Nanobody binding to the B5 domain of phenylalanine--tRNA ligase

A binder at this site has to deal with charged and nonpolar side chains at close quarters. On a largely helical surface, glutamates and aspartates lie among arginines, leucines and aromatic rings, and covering a charge is costly unless something replaces the water around it. The target is the B5 domain of the phenylalanine--tRNA ligase beta subunit from Thermosynechococcus vestitus, and the binder is a 113-residue nanobody.

Target sequence: PLERTLTLRLEQVHRLLGAVVSEAEDSDEPAYLDPETVEELLSRLGFHLSRQETLEDELVVWSVTVPPYRFRDIEREVDLIEEIARLYGYDRFEE

Starting nanobody: DVQLQASGGGSVQAGGSLRLSCVASQNVDSFMIVGWYRQVPGSQRERVALIIKDFKDYAGSVEGRFTISRDNAKNSIYLQMNNLKPEDSAVYYCRALLGQYYWGQGTQVTVSS

Computed backbone of the complex, before any changes:
């Protein structure tokens, strides 16, 4: 069976999807999806995520194994980001 | 029930331009994810252009020649196709995430050499 590994960067998830709706009253900073949420969402869809070692502690990058039944429709990082938005709920992101 | 109405296809000679339009049947103030896909008979649909919020992404084969855009006030998605090549000939489909994914009916683009 065909297997594909893609790189997923949390920075790109944040860049493309932007901030999430937050109830934090005293925060001036936008809230973004945390790494645990990304891992939970994608694992529910059958992806296996493995964090890569990075030179900077704040950088989160995964190697994502795409299951064979998704080989034909999950080809690039942006496809994974689309799935994150879909499963999380597109109306839960700020404008 | 949401419907997407695609139009703007046609026949043009190589080097020409076409603009595809896709209108949603309901007023949706914000399309978070919209895209254009194309399909040649016997092949799977391939994504040519995508918008996620404000980010635009293009297939390498069309980058620099195609531009995706949207007008949320008109519930419309556009694909401007410039410098068309015979390999761009396909049925083009729009797709949008509006609670679930919806597909437009296809519009044929034929580029002659």

Every structure and every effect on binding here comes from computation rather than experiment. Each trial edits the parent, meaning the best nanobody so far, and numbering runs sequentially along each chain instead of following an antibody scheme.

Trial 1. With I52L, Y58E and R95F, the binder is predicted to be looser than the parent. Its Arg95, in CDR3, forms a salt bridge with target Glu82, while CDR2 residues Ile52 and Tyr58 only graze the surface. The variant cannot be placed reliably. Phenylalanine cannot replace that charge pair, which makes R95F the natural suspect, although the edits are not separated.

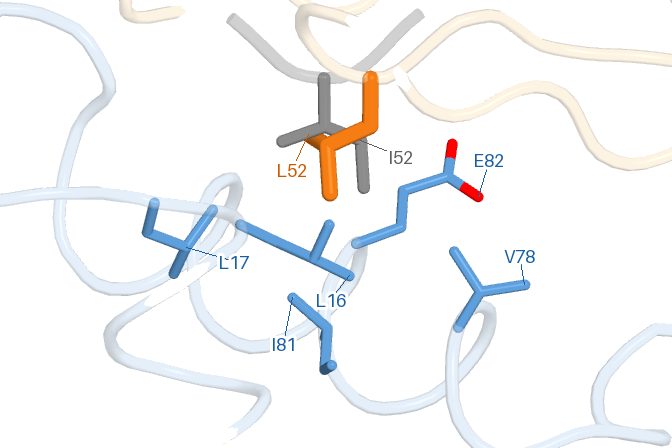
I52L beside target Leu16, Leu17, Val78, Ile81 and Glu82, with the old side chain gray, the new one orange and target residues blue. Throughout, dashed lines are the polar contacts of just the one model drawn; the discussion ignores those that don't recur across predictions.

Trial 2. Consider M32L, K53G and L97F, which hurt predicted binding. In the parent, Met32 of CDR1 rests against target Leu17, Tyr90 and Phe93, and Leu97 of CDR3 against target Arg86 and Tyr90. Lys53 of CDR2 hydrogen-bonds to the target backbone at Leu17 and Glu94. Glycine removes that side chain while the other edits reshape the nonpolar surface, but with no dependable model of the complex, the cause stays open.

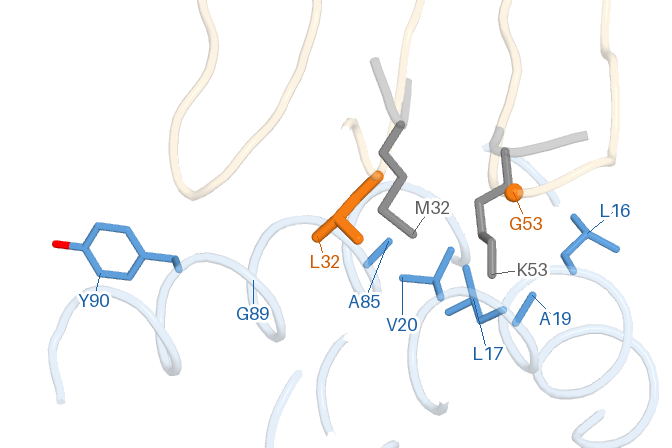
M32L and K53G near target Leu16, Leu17, Ala85 and Tyr90.

Trial 3. Modeling suggests that, upon M32I, K53Y and G99W, the binder loses affinity. Positions 32 and 53 change again, along with Gly99 of CDR3, whose backbone hydrogen-bonds to target Tyr90. No clear binding geometry emerges. Two new rings and a branched side chain may be hard to accommodate together.

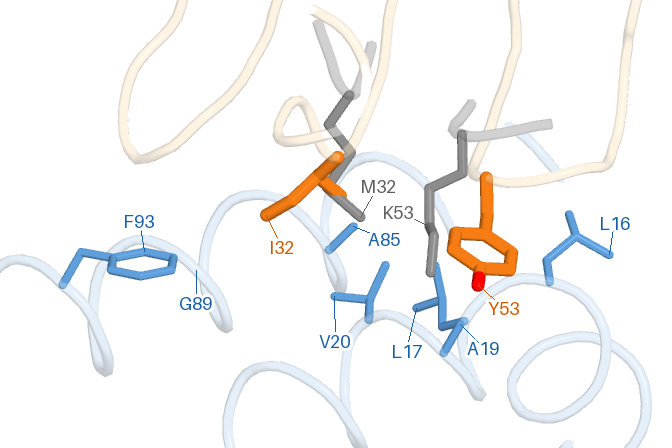
K53Y and M32I with target Leu16, Leu17, Ala85 and Phe93.

Trial 4. For D29S, F31K and F55Y, the computed verdict is a gain. In CDR1, neither Asp29 nor Phe31 holds a lasting contact, whereas Ser29 brushes target Glu95 and Lys31 lies against target Tyr90, Glu94 and Glu95. A more positive loop plausibly suits this acidic stretch. In CDR2, Tyr55 keeps the old ring's contact with target Leu16 and adds Val78, while binder Met32 comes away from target Tyr90 and Phe93. All three edits carry forward.

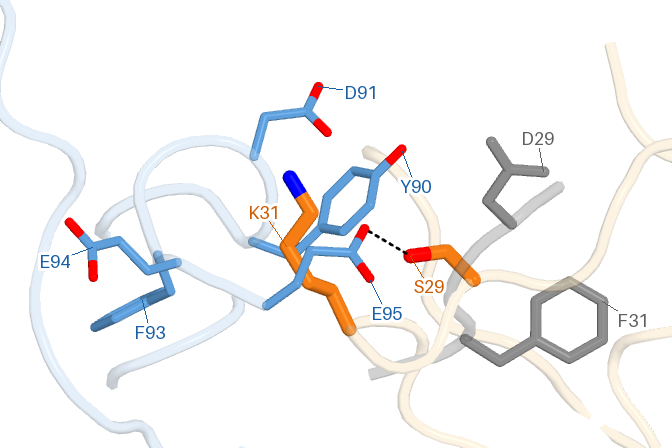
F31K and D29S near target Tyr90, Glu94 and Glu95, with the old binder laid onto the new pose.

Trial 5. S30D, L50H and Y101E are expected to impair binding severely. In the new parent, Ser30 hydrogen-bonds to target Glu95, Leu50 of CDR2 leans on target Glu82, and Tyr101 of CDR3 lies against target Arg86. The variant's placement is uncertain, but two added carboxylates may be unwelcome on an acid-rich surface, particularly Asp30 near target Glu95.

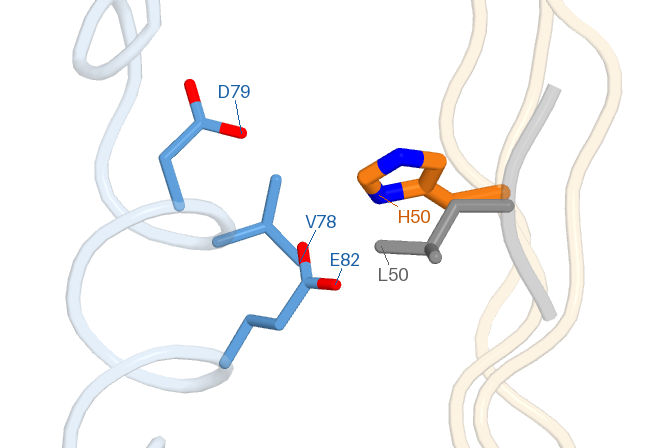
L50H with target Val78, Asp79 and Glu82.

Trial 6. Taken together, L50I, D57T and L98F appear to disfavor binding strongly in the model. Threonine cannot keep the salt bridge from Asp57 of CDR2 to target Arg76. The other edits alter the shapes presented to target Glu82 and, from Leu98 of CDR3, to target Tyr90. The missing charge is a reasonable explanation, though there is no trustworthy structure to check it against.

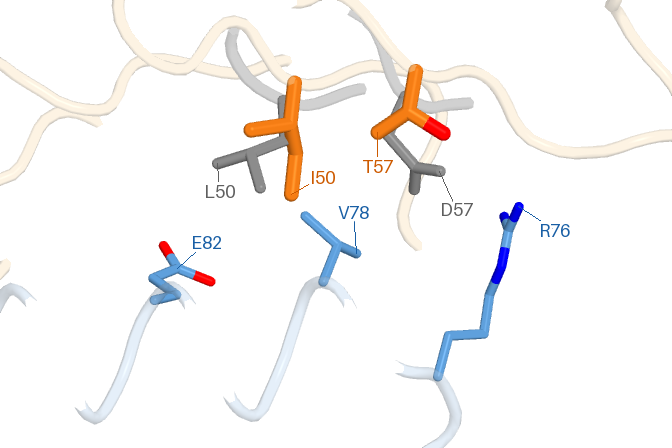
D57T and L50I beside target Arg76, Val78 and Glu82.

Trial 7. K31R, L50N and Y55D give a binder predicted to be far looser than the parent, with no settled position on the target. Aspartate puts a charge where binder Tyr55 covers target Leu16 and Val78, probably a poor exchange. The bulkier head group at 31 and the amide at 50 could also contribute.

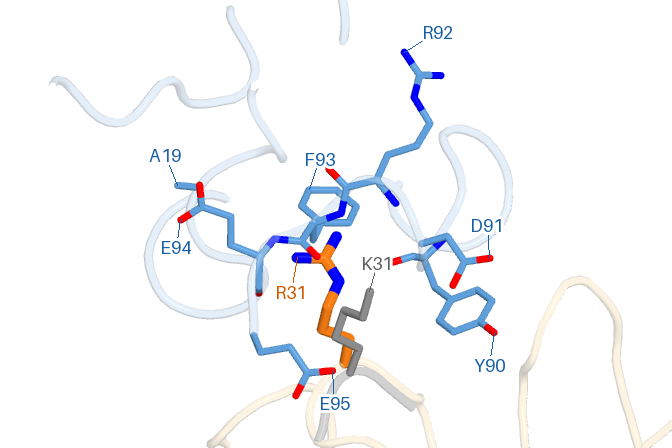
K31R near target Tyr90, Glu94 and Glu95, with the variant laid onto the earlier design's pose.

Trial 8. Now take L50R, K53D and L98I, which help predicted binding greatly. Where binder Leu50 simply leans on target Glu82, Arg50 forms salt bridges with target Asp79 and Glu82 and lies along Val78. That pairing plausibly outweighs the nearby positive charge of target Arg76. Binder Ile98 stays against target Tyr90, while Asp53 gives up the lysine's hydrogen bonds to the target backbone. Elsewhere, binder Gln44 and the Tyr58 backbone gain hydrogen bonds to target Arg72 and Arg76, respectively. Binder Ser30 loses its bond to target Glu95, and binder Arg47 its bridge to target Glu82. Arg50 offers the clearest chemistry, but the gain belongs to the trio, and all three enter the parent.

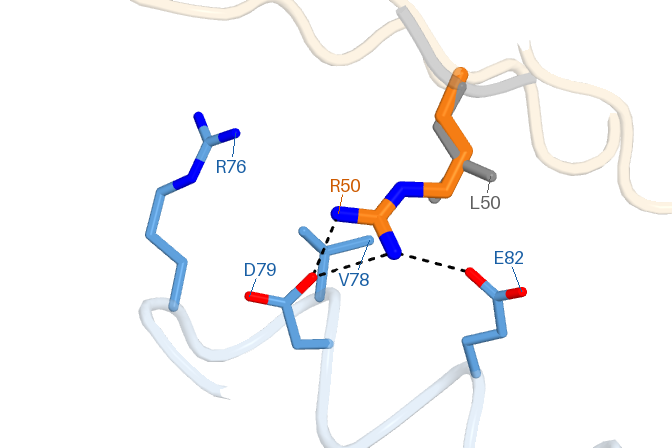
L50R among target Arg76, Val78, Asp79 and Glu82.

Trial 9. Modeling indicates that, upon R50K and I98L, the binder loses a great deal of affinity. Lys50 still bridges target Asp79 and Glu82 but lacks the arginine's contact with target Val78, and Leu98 no longer holds target Tyr90. A new salt bridge from binder Arg47 to target Glu75 does not make up the difference. Both edits preserve charge, so side-chain geometry seems to matter at one position or both.

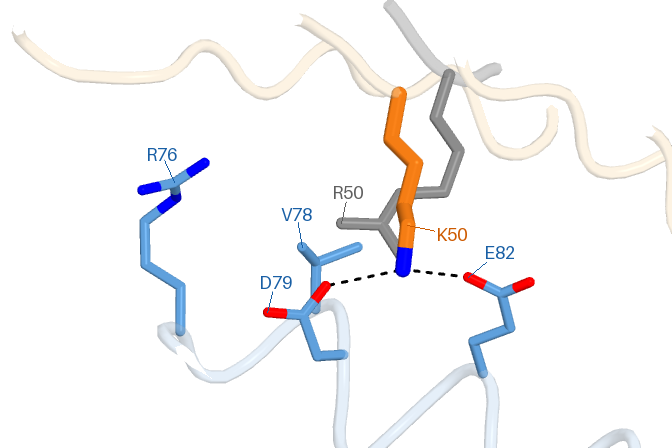
R50K with target Arg76, Val78, Asp79 and Glu82.

Trial 10. On L97N and I98M, the computed verdict is a large loss. Asn97 keeps the leucine's contact with target Arg86 and adds hydrogen bonds to target Glu82, and Met98 still meets target Tyr90. Binder Tyr101 switches its hydrogen bond from target Glu82 to Glu83. These contacts do not explain so large a drop, though burying an amide may cost more than its bonds repay.

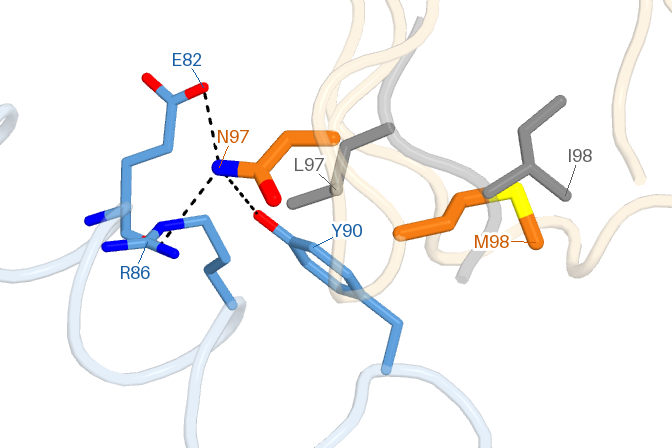
L97N and I98M beside target Glu82, Arg86 and Tyr90.

Trial 11. K31F and R50L are expected to weaken binding sharply. Both restore starting residues, removing the lysine beside target Glu95 and the arginine that bridges target Asp79 and Glu82. No convincing complex results, consistent with these acidic patches preferring positive partners.

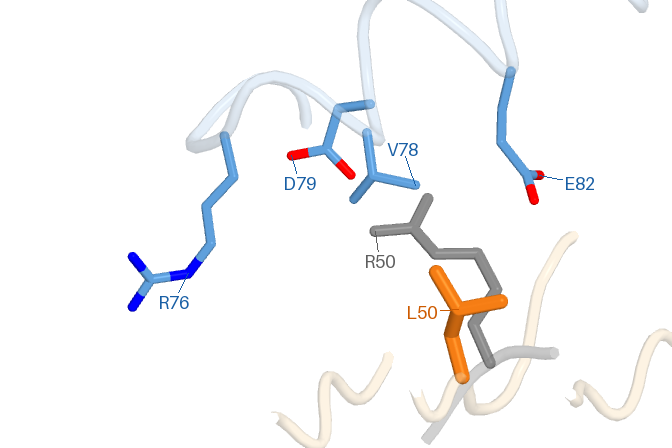
R50L near target Arg76, Val78, Asp79 and Glu82.

Trial 12. As a pair, K31R and I98S appear to disfavor binding in the model. Arg31 keeps the contact with target Glu95 and adds Tyr90, which binder Ser98 also still touches. Binder Asp57, however, now sits close to the like charge of target Asp79. That repulsion, or serine's smaller nonpolar surface, could account for the loss.

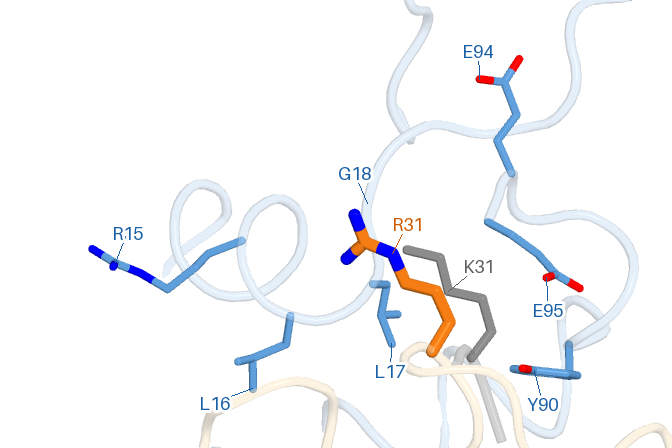
K31R with target Leu17, Tyr90, Glu94 and Glu95.

Trial 13. With R50L, Y55L and D57I, predicted binding is much looser than the parent's. CDR2 loses the charges that pair with target Asp79, Glu82 and Arg76, as well as the ring over target Leu16 and Val78. The bound arrangement is unresolved, but aliphatic side chains seem a poor match for so charged a patch.

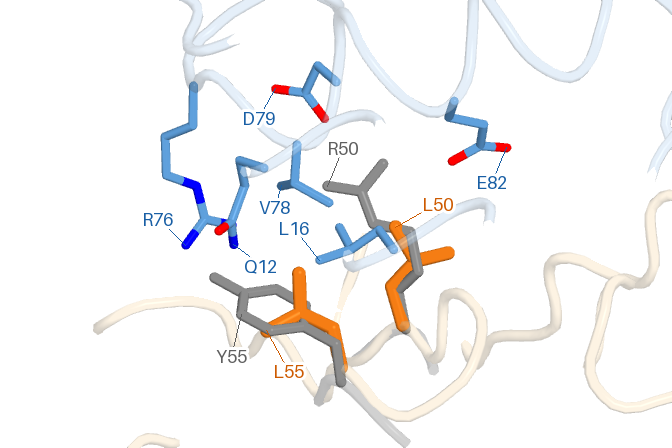
R50L and Y55L near target Leu16, Val78, Asp79 and Glu82, with the variant laid onto the earlier design's pose.

Trial 14. Let's look at I33L and I52F, which hurt predicted binding badly. In the parent, Ile33 of CDR1 sits against target Glu82, and Ile52 against target Leu16. Both replacements remain nonpolar, so I suspect a problem of shape or bulk, although the model is too uncertain to locate it.

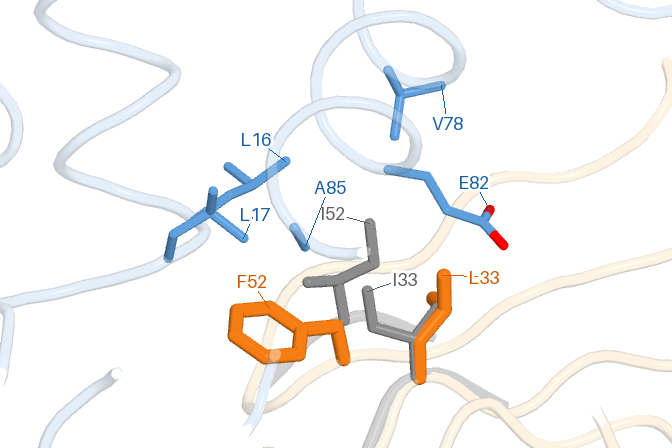
I52F and I33L near target Leu16, Val78 and Glu82, with the variant laid onto the earlier design's pose.

Trial 15. Modeling suggests that, upon M32A and D53K, the binder gains affinity. Ala32 only skims target Tyr90, as the methionine does, while the restored Lys53 makes fuller contact with target Leu16 than Asp53. Binder Lys31 gains a hydrogen bond to the backbone of target Tyr90 and binder Ile52 reaches target Val78, although binder Tyr58 loses its bond to target Arg76. The loops may be settling more comfortably against the surface. Both edits carry forward.

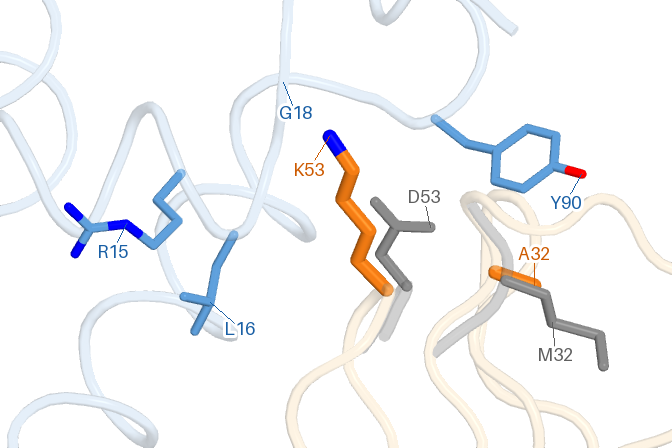
D53K and M32A with target Arg15, Leu16, Gly18 and Tyr90.

Trial 16. For I33L, I98L and Y101W, the computed verdict is a heavy loss. The leucines make only glancing contact where the isoleucines sit against target Glu82 and Tyr90. Trp101 stays on target Arg86 but lacks the tyrosine's hydrogen bond to target Glu82. Binder Lys31 also loses interactions with target Tyr90, Phe93 and Glu95, though binder Ser30 regains its bond to the last of these. Changes of shape appear to spread beyond the edited positions.

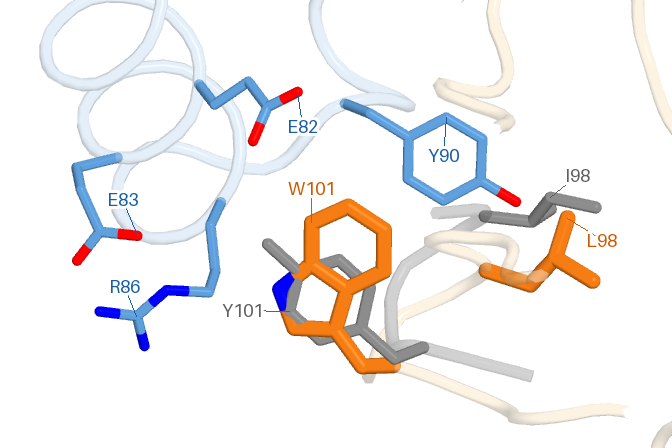
Y101W and I98L beside target Glu82, Glu83, Arg86 and Tyr90.

Trial 17. Y55F, R95P and G99T are expected to impair binding greatly. Proline removes the salt bridge from binder Arg95 to target Glu82 and may distort the base of CDR3. Thr99 adds bulk near target Tyr90, and Phe55 drops the hydroxyl from the ring on target Leu16 and Val78. The variant has no well-defined placement, so blaming the proline remains an inference.

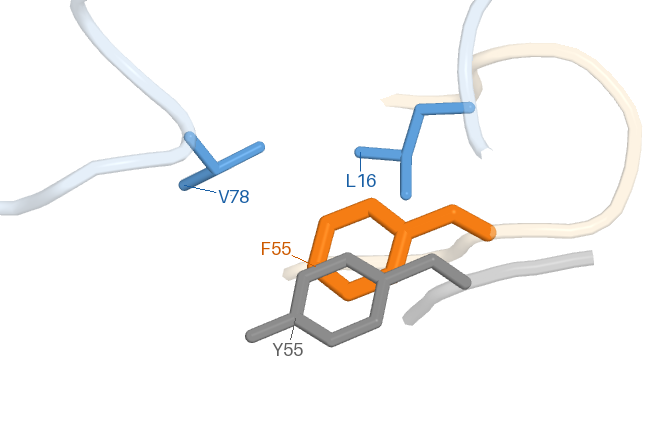
Y55F with target Leu16 and Val78.

The best design is the one from trial 15, which has a confidently modeled interface and is predicted to bind far better than the start. It carries D29S, F31K, M32A, L50R, F55Y and L98I, with position 53 back at its original lysine.

Final nanobody: DVQLQASGGGSVQAGGSLRLSCVASQNVSSKAIVGWYRQVPGSQRERVARIIKDYKDYAGSVEGRFTISRDNAKNSIYLQMNNLKPEDSAVYYCRALIGQYYWGQGTQVTVSS

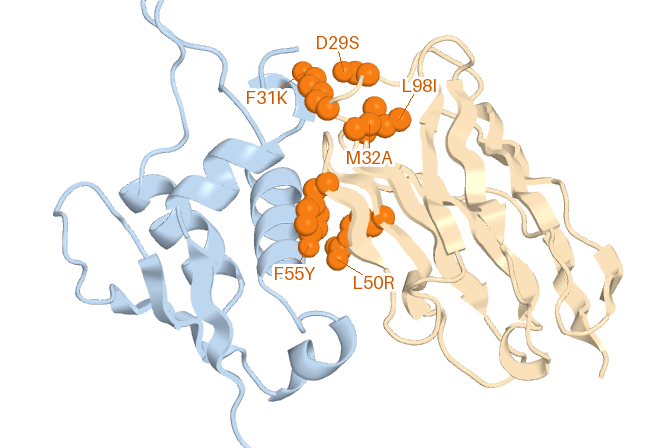
The whole final complex, with the target pale blue, the binder pale orange and side chains that differ from the start as orange spheres.

The predictions favor a binder that meets the target's acids with positive side chains of a particular shape. Binder Arg50 bridges target Asp79 and Glu82, supported by binder Arg47 at the former and Arg95 at the latter. Binder Lys31 pairs with target Glu95 and bonds to the nearby backbone, while binder Ser29 hydrogen-bonds to the same glutamate. The target's Arg76 is answered by an aspartate at binder position 57.

Around these charges, the predictions favor close packing: binder Ile52, Lys53 and Tyr55 on the patch formed by target Leu16 and Val78, binder Ile33 against target Glu82, and binder Leu97 and Ile98 on target Arg86 and Tyr90. Binder Tyr101 offers both a ring for target Arg86 and a hydrogen bond for target Glu82. The models argue against removing the salt bridges, adding acids at binder positions 30, 55 or 101, and making 97 or 98 polar. Even arginine to lysine at 50, or isoleucine to leucine at 33 or 98, accompanies large predicted losses. Because every trial combines edits, each preference at a single position is an inference.